# Substitutions in an antibody Fv against a Pseudofrankia CoA-binding protein

The target is the CoA-binding protein from Pseudofrankia: MTGARMVVAIGVRYGDDETVRSLLVDTETWAVVGLSDNRARTAYQIAHYLREHGKRVIPVHPSKAEFEGEPGYARVTDIPFKVDVVDVFVRSELAGPVVDDAIAAGAGALWLQLGVRDEAAAARAEKAGLRVVMDTCPKIEAHLANW

The starting Fv, with its heavy chain (HC) and light chain (LC) each numbered sequentially: VH: EVQLVESGGGLIQPGGSLRLSCVVSGFTISNQRMSWIRQAPGKGLEWVSVIYGNGKTYYADSVKGRFTISRDSSQNTLYLQMNSLRAEDTAVYYCAREVGSYLAWGQGTLVTVSS VL: DIQMTQSPSPLSASVGDRVTITCQASQDVRRYLNWYQQKPGKAPKLLIHDAKRLEAGVPSRFSGSGSGTDFTFTISSLQPEDIATYYCQQDYSIPLTFGGGTKVEIK

In silico complex, binder last:
Amino acid sequence: MTGARMVVAIGVRYGDDETVRSLLVDTETWAVVGLSDNRARTAYQIAHYLREHGKRVIPVHPSKAEFEGEPGYARVTDIPFKVDVVDVFVRSELAGPVVDDAIAAGAGALWLQLGVRDEAAAARAEKAGLRVVMDTCPKIEAHLANW
Amino acid sequence: EVQLVESGGGLIQPGGSLRLSCVVSGFTISNQRMSWIRQAPGKGLEWVSVIYGNGKTYYADSVKGRFTISRDSSQNTLYLQMNSLRAEDTAVYYCAREVGSYLAWGQGTLVTVSS
Amino acid sequence: DIQMTQSPSPLSASVGDRVTITCQASQDVRRYLNWYQQKPGKAPKLLIHDAKRLEAGVPSRFSGSGSGTDFTFTISSLQPEDIATYYCQQDYSIPLTFGGGTKVEIK
């Protein structure tokens, strides 16, 4: 990873195009935090989109609702296998503890979804060695993966 | 630059105790997933223990109850307390950092358990 | 625990030969499989992660393939400096487990 950090306006993603492309193309297992069985929520719609593009989606939510045959977990640190990307749909004010869980679990990358920003948490994740994308979504960035 | 440096190995009699240390630099150990892996002379690699960033620990059956993994965030150091040592614990012990698909290794420290 | 079965156990080949080492996991590890090279007296060196991704600086004669339970490591043209023991290792779930190793020798 280059370590280069784009200077961005409010509402524009964190991380360069190669980082985004690599997360979309070169990963398998995504833990989607904020994913319940509420089909109207953006988390559910993006989880389905990721699944359509071959990702293994692990739902993380206090309800522990399953998603397409995957059992749900209350926290990222409860997942008993490798996680490539922790994808965060909780409000920015609640993102810090989720990011800290991703670090603690040894996840490879952190994706803070559109409208989710926590600069301090992103910096902790980068210092811990995680690749970080912030304030965007896979659907917006799909052209980088030819989806 | 990430570096992991193990120390504390040596010669010990069966039944004895040793504490291994792994001093890390290039990252802060306090929230990291860290492991100990060992290799007996002339043998293959064996995972020994892991500590998660939230403090949860796991052990191989061969060491459970005798070994304790821990860390000291103020000294940026990972530890392996080894009690009731046996001849089969003779090995080079490596510490390792786990991030995503990547396992960064130290150079190892030799523990010899012999009378 | 996920057991990793590696074959062949020892392997002798000539310089220039194509060398193939296989690794079988007792459970589906997806693509979360690594290959290490270890030379006598040295710590293991990661060559390949995620089944097929070469580490920086690793010669292109090394390659890996597979997913699920069956994995293959290949040296396309064996060189004298490739004398080593090679280990597969799953990092899908704890405990992290290793194959028994394949010692590659020049005959």
């Amino acid at each position: 990873m280059t370590g280069a950090r784009m200077v961005v306006a409010i509402g524009v993603r964190y991380g360069d195009d190669e980082t985004v492309r690599s997360l979309l193309v070169d990963t398998e297992t995504w833990a989607v935090v904020g994913l319940s069985d509420n089909r109207a929520r953006t988390a559910y719609q993006i989880a389905h989109y990721l699944r359509e593009h071959g990702k293994r989606v692990i739902p993380v939510h206090p309800s522990k609702a399953e998603f397409e045959g995957e059992p749900g977990y209350a926290r990222v640190t409860d997942i008993p296998f490798k996680v490539d990307v922790v994808d965060v749909f909780v409000r920015s004010e609640l993102a810090g503890p989720v990011v800290d869980d991703a670090i603690a679990a040894g996840a490879g990358a952190l994706w803070l979804q559109l409208g989710v920003r926590d600069e301090a948490a992103a910096a902790r994740a980068e210092k811990a060695g995680l690749r970080v994308v912030m304030d965007t979504c896979p659907k917006i960035e799909a052209h980088l993966a030819n989806w | 630059e990430v570096q992991l440096v193990e120390s504390g190995g040596g010669l010990i009699q069966p039944g004895g105790s040793l504490r291994l240390s792994c001093v890390v630099s290039g990252f802060t150990i306090s929230n990291q997933r860290m492991s100990w892996i060992r290799q007996a002379p002339g043998k293959g690699l064996e995972w020994v223990s892991v500590i998660y960033g939230n403090g949860k620990t796991y052990y191989a059956d061969s060491v459970k109850g005798r070994f304790t993994i821990s860390r000291d965030s103020s000294q940026n150091t990972l530890y392996l307390q080894m009690n009731s040592l046996r001849a089969e614990d003779t090995a080079v012990y490596y510490c390792a950092r786990e991030v995503g698909s990547y396992l960064a290794w130290g150079q190892g420290t030799l523990v010899t358990v012999s009378s | 625990d996920i057991q990793m079965t590696q074959s062949p156990s020892p392997l002798s080949a000539s310089v220039g030969d194509r060398v193939t080492i296989t690794c079988q996991a007792s459970q589906d590890v997806r693509r979360y499989l690594n290959w290490y090279q270890q030379k006598p007296g040295k710590a293991p060196k990661l060559l390949i992660h995620d089944a097929k991704r070469l580490e920086a600086g690793v010669p292109s004669r090394f390659s890996g393939s597979g997913s699920g339970t069956d994995f293959t490591f290949t040296i396309s043209s064996l060189q004298p400096e490739d004398i080593a023991t090679y280990y597969c290792q799953q990092d899908y779930s704890i405990p992290l487990t290793f194959g028994g190793g394949t010692k590659v020798e020049i005959k």

All structures and binding outcomes described here come from computation, and none has been measured.

## HC N31→I

The predicted effect of HC N31→I, in CDR-H1, is positive. Both side chains rest against I103 in a target helix, but isoleucine offers a nonpolar surface that probably suits this hydrophobic neighbour better than an amide does. Elsewhere, HC Y52 gains contact with target A104 and LC D50 forms a salt bridge with target K82, while HC R97 loses its hydrogen bond to the backbone of target A128. The substitution is carried forward.

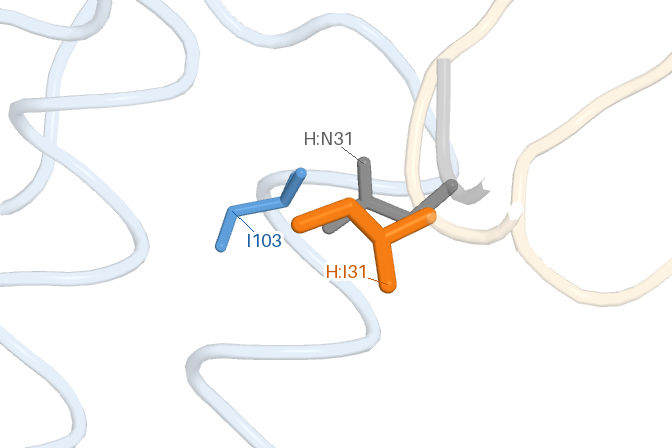
HC N31→I beside target I103, with the old side chain in gray, the new one in orange and the target in blue. Here and below, any dashes link polar atoms that lie close in one sampled model; the text follows the consensus of the predictions, so the two can differ.

## LC Y92→D

LC Y92→D, in CDR-L3, has a negative predicted effect. Tyrosine lies against target F81 and hydrogen-bonds to target R56. Aspartate does neither, keeping only the main-chain hydrogen bond to target K82. Although its charge could complement the arginine, it appears too short to reach, and it has no ring to set against the phenylalanine. Tyrosine stays.

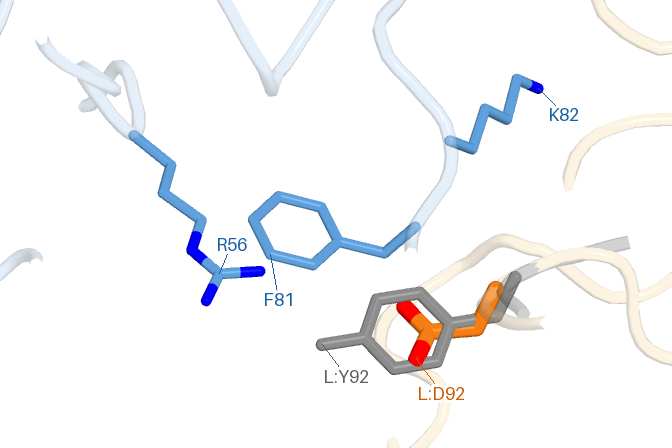
LC Y92→D with target R56, F81 and K82.

## LC R31→K/LC R53→I

Together, LC R31→K/LC R53→I have a strongly positive predicted effect. In the best design so far, LC R31 of CDR-L1 forms a salt bridge with target E28. Lysine instead hydrogen-bonds to the backbone of target D26 and lies along target T27 and E28. In CDR-L2, LC I53 keeps the arginine's contact with target D26 but gives up its salt bridge.

The variant thus improves while losing two ion pairs, which suggests that fit matters more than charge pairing at this acidic patch. This comparison cannot divide the credit, and both substitutions are carried forward.

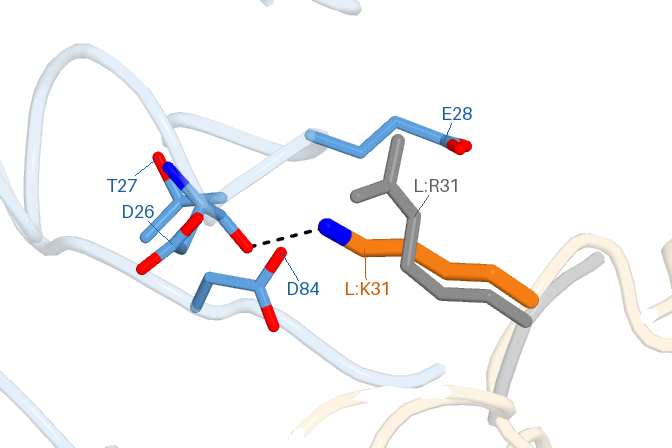
LC R31→K with target D26, T27, E28 and D84.

## LC R30→Y/LC Y92→D

For LC R30→Y/LC Y92→D, the predicted effect is strongly negative. LC R30 ordinarily forms a salt bridge with target E28 while lying close to the like-charged target R56. Tyrosine would remove the attraction along with the repulsion, and LC Y92→D has already proved unfavourable alone. The variant cannot be placed reliably on the target, so its contacts are unknown. It is set aside.

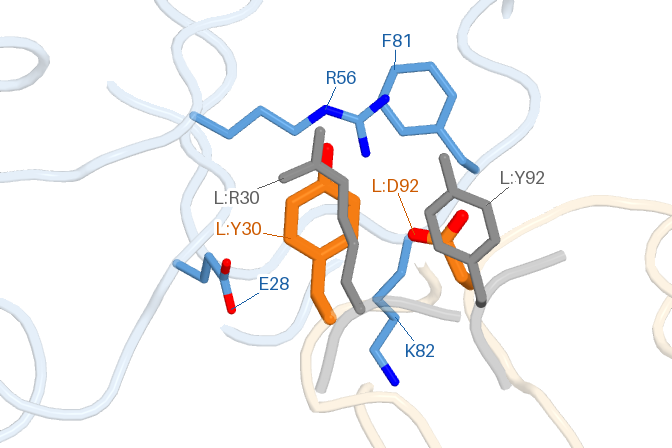
LC R30→Y/LC Y92→D with target E28, R56, F81 and K82.

## LC D91→V

A large negative effect is predicted for LC D91→V. This CDR-L3 aspartate forms a salt bridge with K82 in a target loop, whereas valine only grazes the lysine. The likely cost is a positive charge left in the interface without its partner. A new salt bridge between LC K31 and target D84 does not make up the loss, and aspartate is retained.

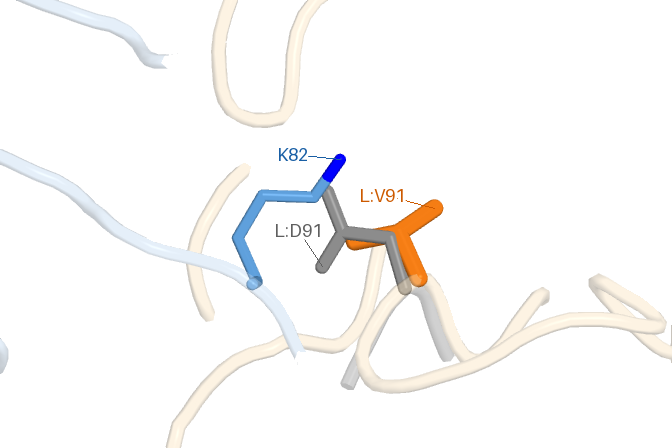
LC D91→V beside target K82.

## LC D91→V/LC Y92→D

The combination LC D91→V/LC Y92→D also has a strongly negative predicted effect. CDR-L3 loses its salt bridge with target K82, its hydrogen bond to target R56 and its contact with target F81. These two positions keep only a main-chain hydrogen bond and a glancing contact with the lysine. LC R30 gains a hydrogen bond to target T29, apparently too little to compensate, and neither substitution is kept.

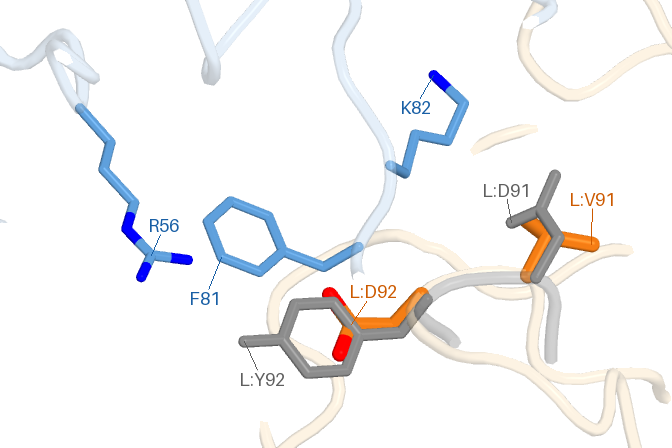
LC D91→V/LC Y92→D with target R56, F81 and K82.

## HC I31→N

Restoring the starting residue through HC I31→N has a strongly negative predicted effect. Asparagine still touches target I103, but the adjacent HC Q32 loses its hydrogen bond to the backbone of target A128. Isoleucine is now favoured in two backgrounds, perhaps because it both matches a hydrophobic partner and helps seat CDR-H1. It remains in place.

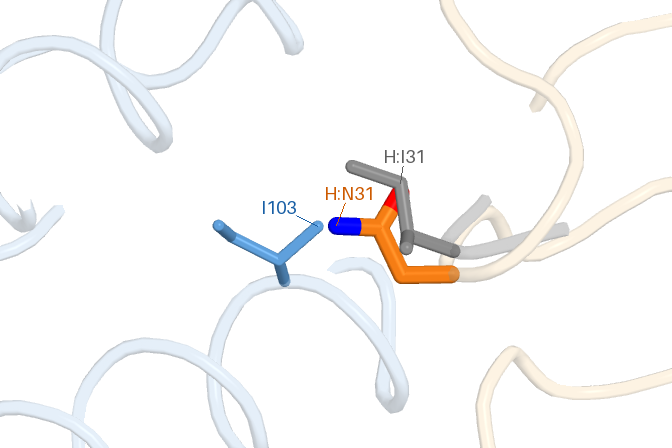
HC I31→N beside target I103.

## LC K31→R

The reversion LC K31→R preserves charge, yet its predicted effect is strongly negative. Arginine keeps the lysine's contacts and adds a hydrogen bond to the backbone of target T27 and a salt bridge with target E28, so the contacts do not explain the result. Because LC I53 is unchanged, the variant does show that lysine matters in its own right in this background. Lysine is kept.

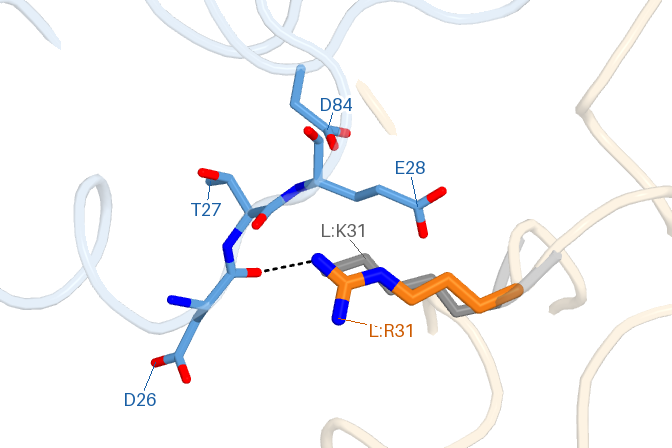
LC K31→R with target D26, T27, E28 and D84.

## HC V99→Q/LC K31→R

With HC V99→Q/LC K31→R, the predicted effect is large and negative. HC V99, in CDR-H3, sits against G129 and L130 in a target loop, where a longer, polar glutamine may fit poorly. No dependable model of the complex emerges, however, and the LC reversion is very costly alone, so glutamine cannot be judged separately. The pair is dropped.

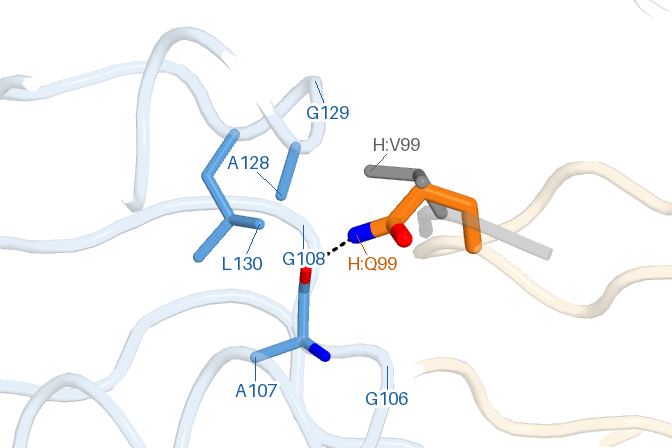
HC V99→Q with target G106, A107, G108, A128, G129 and L130.

## HC K56→L/LC D91→S

HC K56→L/LC D91→S gives a strongly negative predicted effect. Each substitution removes one side of a salt bridge: HC K56 in CDR-H2 pairs with target D78, and LC D91 with target K82. The variant's binding geometry is uncertain. Losing the aspartate may be enough to explain the outcome, leaving the importance of HC K56 unresolved. Both charged residues stay.

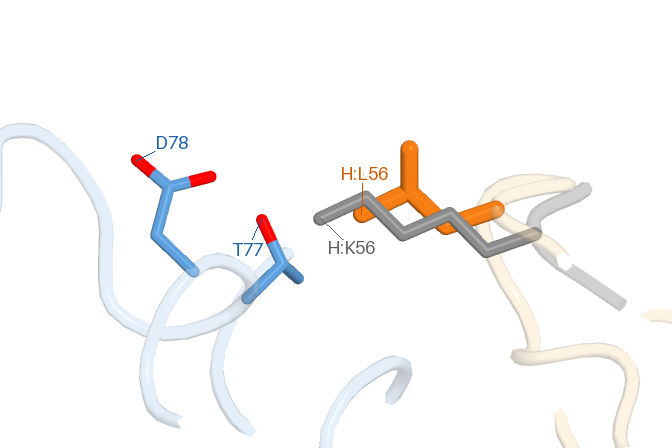
HC K56→L with target T77 and D78.

## LC Y92→D with LC K31 and LC I53 present

Made alone on the best design so far, LC Y92→D has a strongly negative predicted effect. As before, the contacts with target F81 and R56 disappear while the main-chain bond to target K82 survives. LC R30 gains a hydrogen bond to target T29, and HC Q32 loses its bond to the backbone of target A128. The changes elsewhere in the light chain have not made tyrosine dispensable, and it is retained.

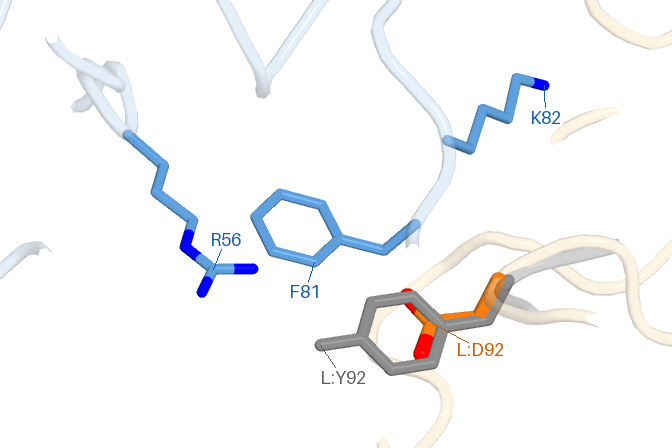
LC Y92→D among target R56, F81 and K82.

## LC R30→K/LC K31→T

The predicted effect of LC R30→K/LC K31→T is strongly negative. The existing CDR-L1 pair covers target D26 to E28, with LC R30 also touching target R56. Lysine at LC position 30 keeps the charge but not the broad guanidinium group, while threonine at LC position 31 gives up both charge and reach. Either could matter, but no trustworthy pose is available to distinguish them. Neither is adopted.

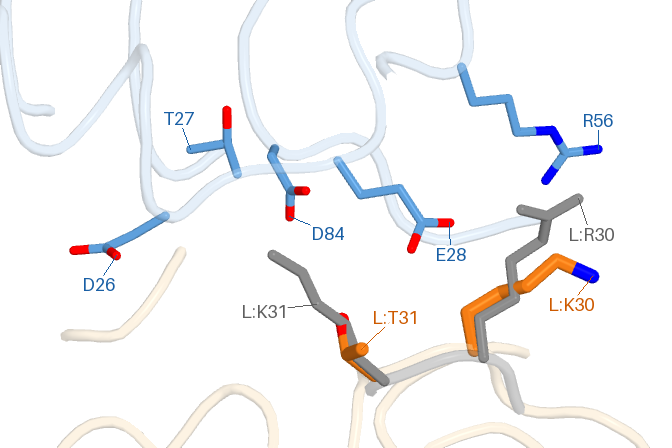
LC R30→K/LC K31→T laid onto the earlier design's pose, with target D26, T27, E28, R56 and D84.

## HC Y52→P/LC Y92→S

Replacing two tyrosines in HC Y52→P/LC Y92→S has a large negative predicted effect. HC Y52 rests on A105 in a target helix, and LC Y92 engages target F81 and R56. Both replacements offer less surface, and proline may also distort CDR-H2. These remain inferences, since the variant has no well-defined placement on the target. Both tyrosines stay.

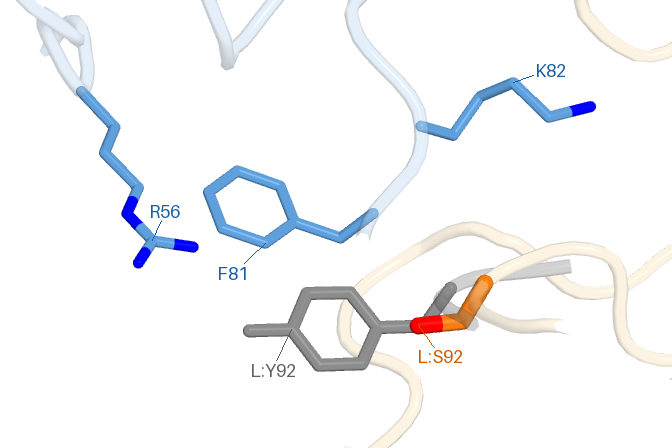
LC Y92→S with target R56, F81 and K82.

## HC Y52→N/LC D50→S

A strongly negative effect is predicted for HC Y52→N/LC D50→S. LC D50 lies near target D84, so serine might relieve a repulsion, while asparagine removes the ring that covers target A105. The complex is too uncertain to show either change. Both variants lacking HC Y52 fare badly, which hints that the ring is useful, but each carries a second substitution. This pair is discarded.

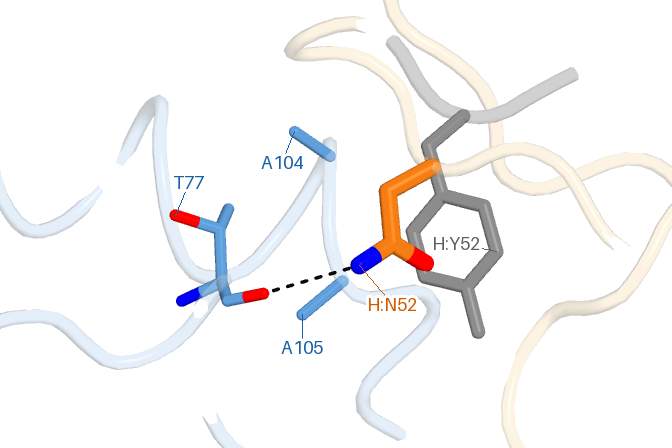
HC Y52→N with target T77, A104 and A105.

## HC R33→N

On its own, HC R33→N has a strongly negative predicted effect. This CDR-H1 arginine hydrogen-bonds to the backbone of target A105 and lies across target A105 and G106, where a helix gives way to a loop. Helix ends of this kind expose carbonyl oxygens that suit a long, positive donor. Asparagine probably lacks the reach, though no reliable pose confirms this. Arginine is retained.

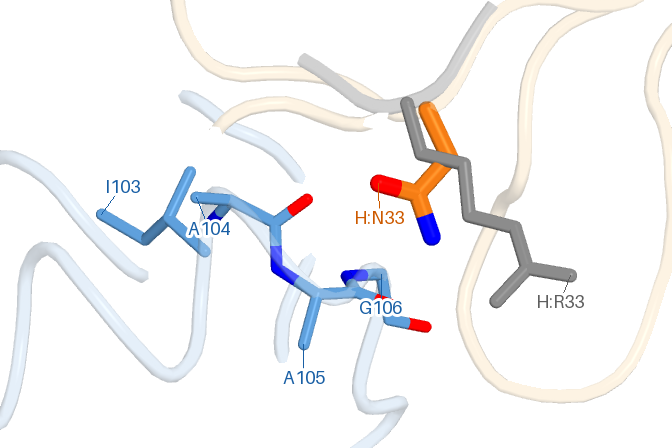
HC R33→N laid onto the earlier design's pose, with target I103, A104, A105 and G106.

## HC R97→W/LC D91→M

For HC R97→W/LC D91→M, the predicted effect is again strongly negative. HC R97 only brushes target A128, although a bulky tryptophan could disturb the base of CDR-H3. Methionine, like valine and serine at LC position 91, cannot form a salt bridge with target K82, and that loss may suffice. The new contacts cannot be assigned with confidence, and the variant is not kept.

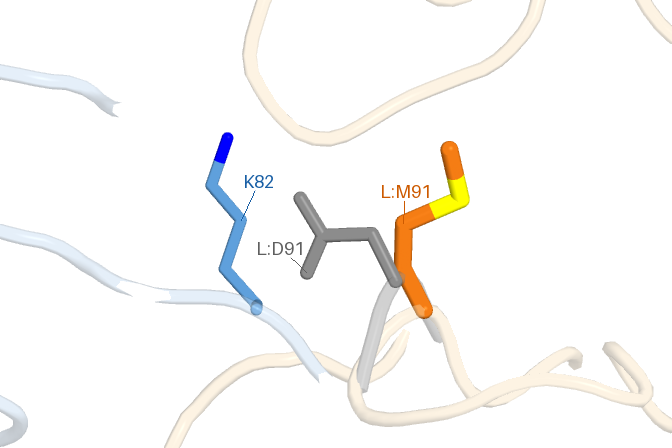
LC D91→M beside target K82.

## HC G100→S

HC G100→S adds only a small side chain, but its predicted effect is large and negative. Glycine brings CDR-H3 close enough for a main-chain hydrogen bond with target G106. Serine may crowd this approach or disfavour the backbone conformation it requires, although the variant yields no credible pose in which to check. Glycine stays.

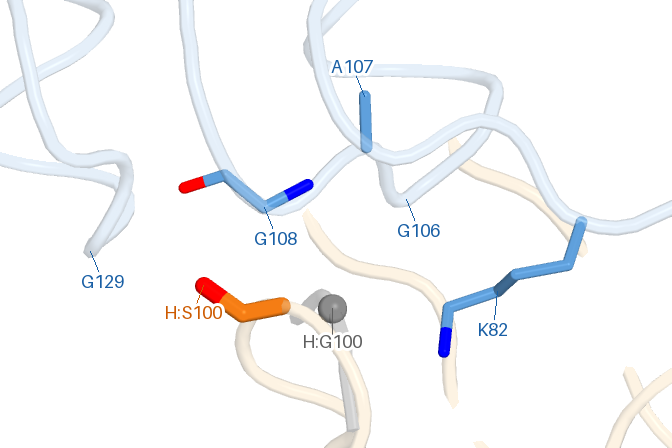
HC G100→S laid onto the earlier design's pose, with target K82, G106, A107, G108 and G129.

## The final design: HC N31→I/LC R31→K/LC R53→I

The best design overall carries HC N31→I/LC R31→K/LC R53→I. Their combined predicted effect relative to the start is strongly positive, and the interface is modelled with confidence.

Final sequences: VH: EVQLVESGGGLIQPGGSLRLSCVVSGFTISIQRMSWIRQAPGKGLEWVSVIYGNGKTYYADSVKGRFTISRDSSQNTLYLQMNSLRAEDTAVYYCAREVGSYLAWGQGTLVTVSS VL: DIQMTQSPSPLSASVGDRVTITCQASQDVRKYLNWYQQKPGKAPKLLIHDAKILEAGVPSRFSGSGSGTDFTFTISSLQPEDIATYYCQQDYSIPLTFGGGTKVEIK

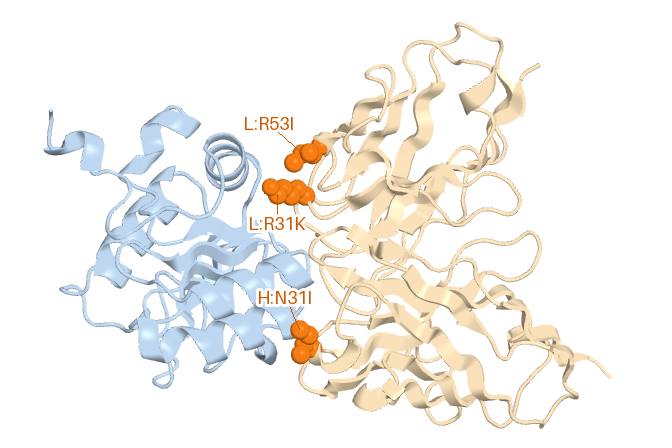
The whole final complex, with the target in pale blue, the binder in pale orange and the side chains that differ from the start as orange spheres.

## What this target asks of a binder

Around target F81 and K82, the predictions favour an acidic side chain at LC position 91 and tyrosine at LC position 92. HC S101 and LC Y32 also contact target K82, though neither is varied. Along target D26 to E28, they favour lysine over arginine at LC position 31, accompanied by LC R30 and LC I53, whose separate contributions remain unresolved.

At target I103 to G106, the predictions favour hydrophobic isoleucine at HC position 31, the long donor arginine at HC position 33 and glycine at HC position 100. Support for aromatic HC Y52, positive HC K56 and nonpolar HC V99 is weaker, because they change only in pairs.

The changes to avoid, by these predictions, are neutralising LC D91, trading the LC Y92 ring for a short polar group, shortening HC R33 and adding a side chain at HC G100. An extra salt bridge is no assurance of better predicted binding, even when the substitution that supplies it looks conservative.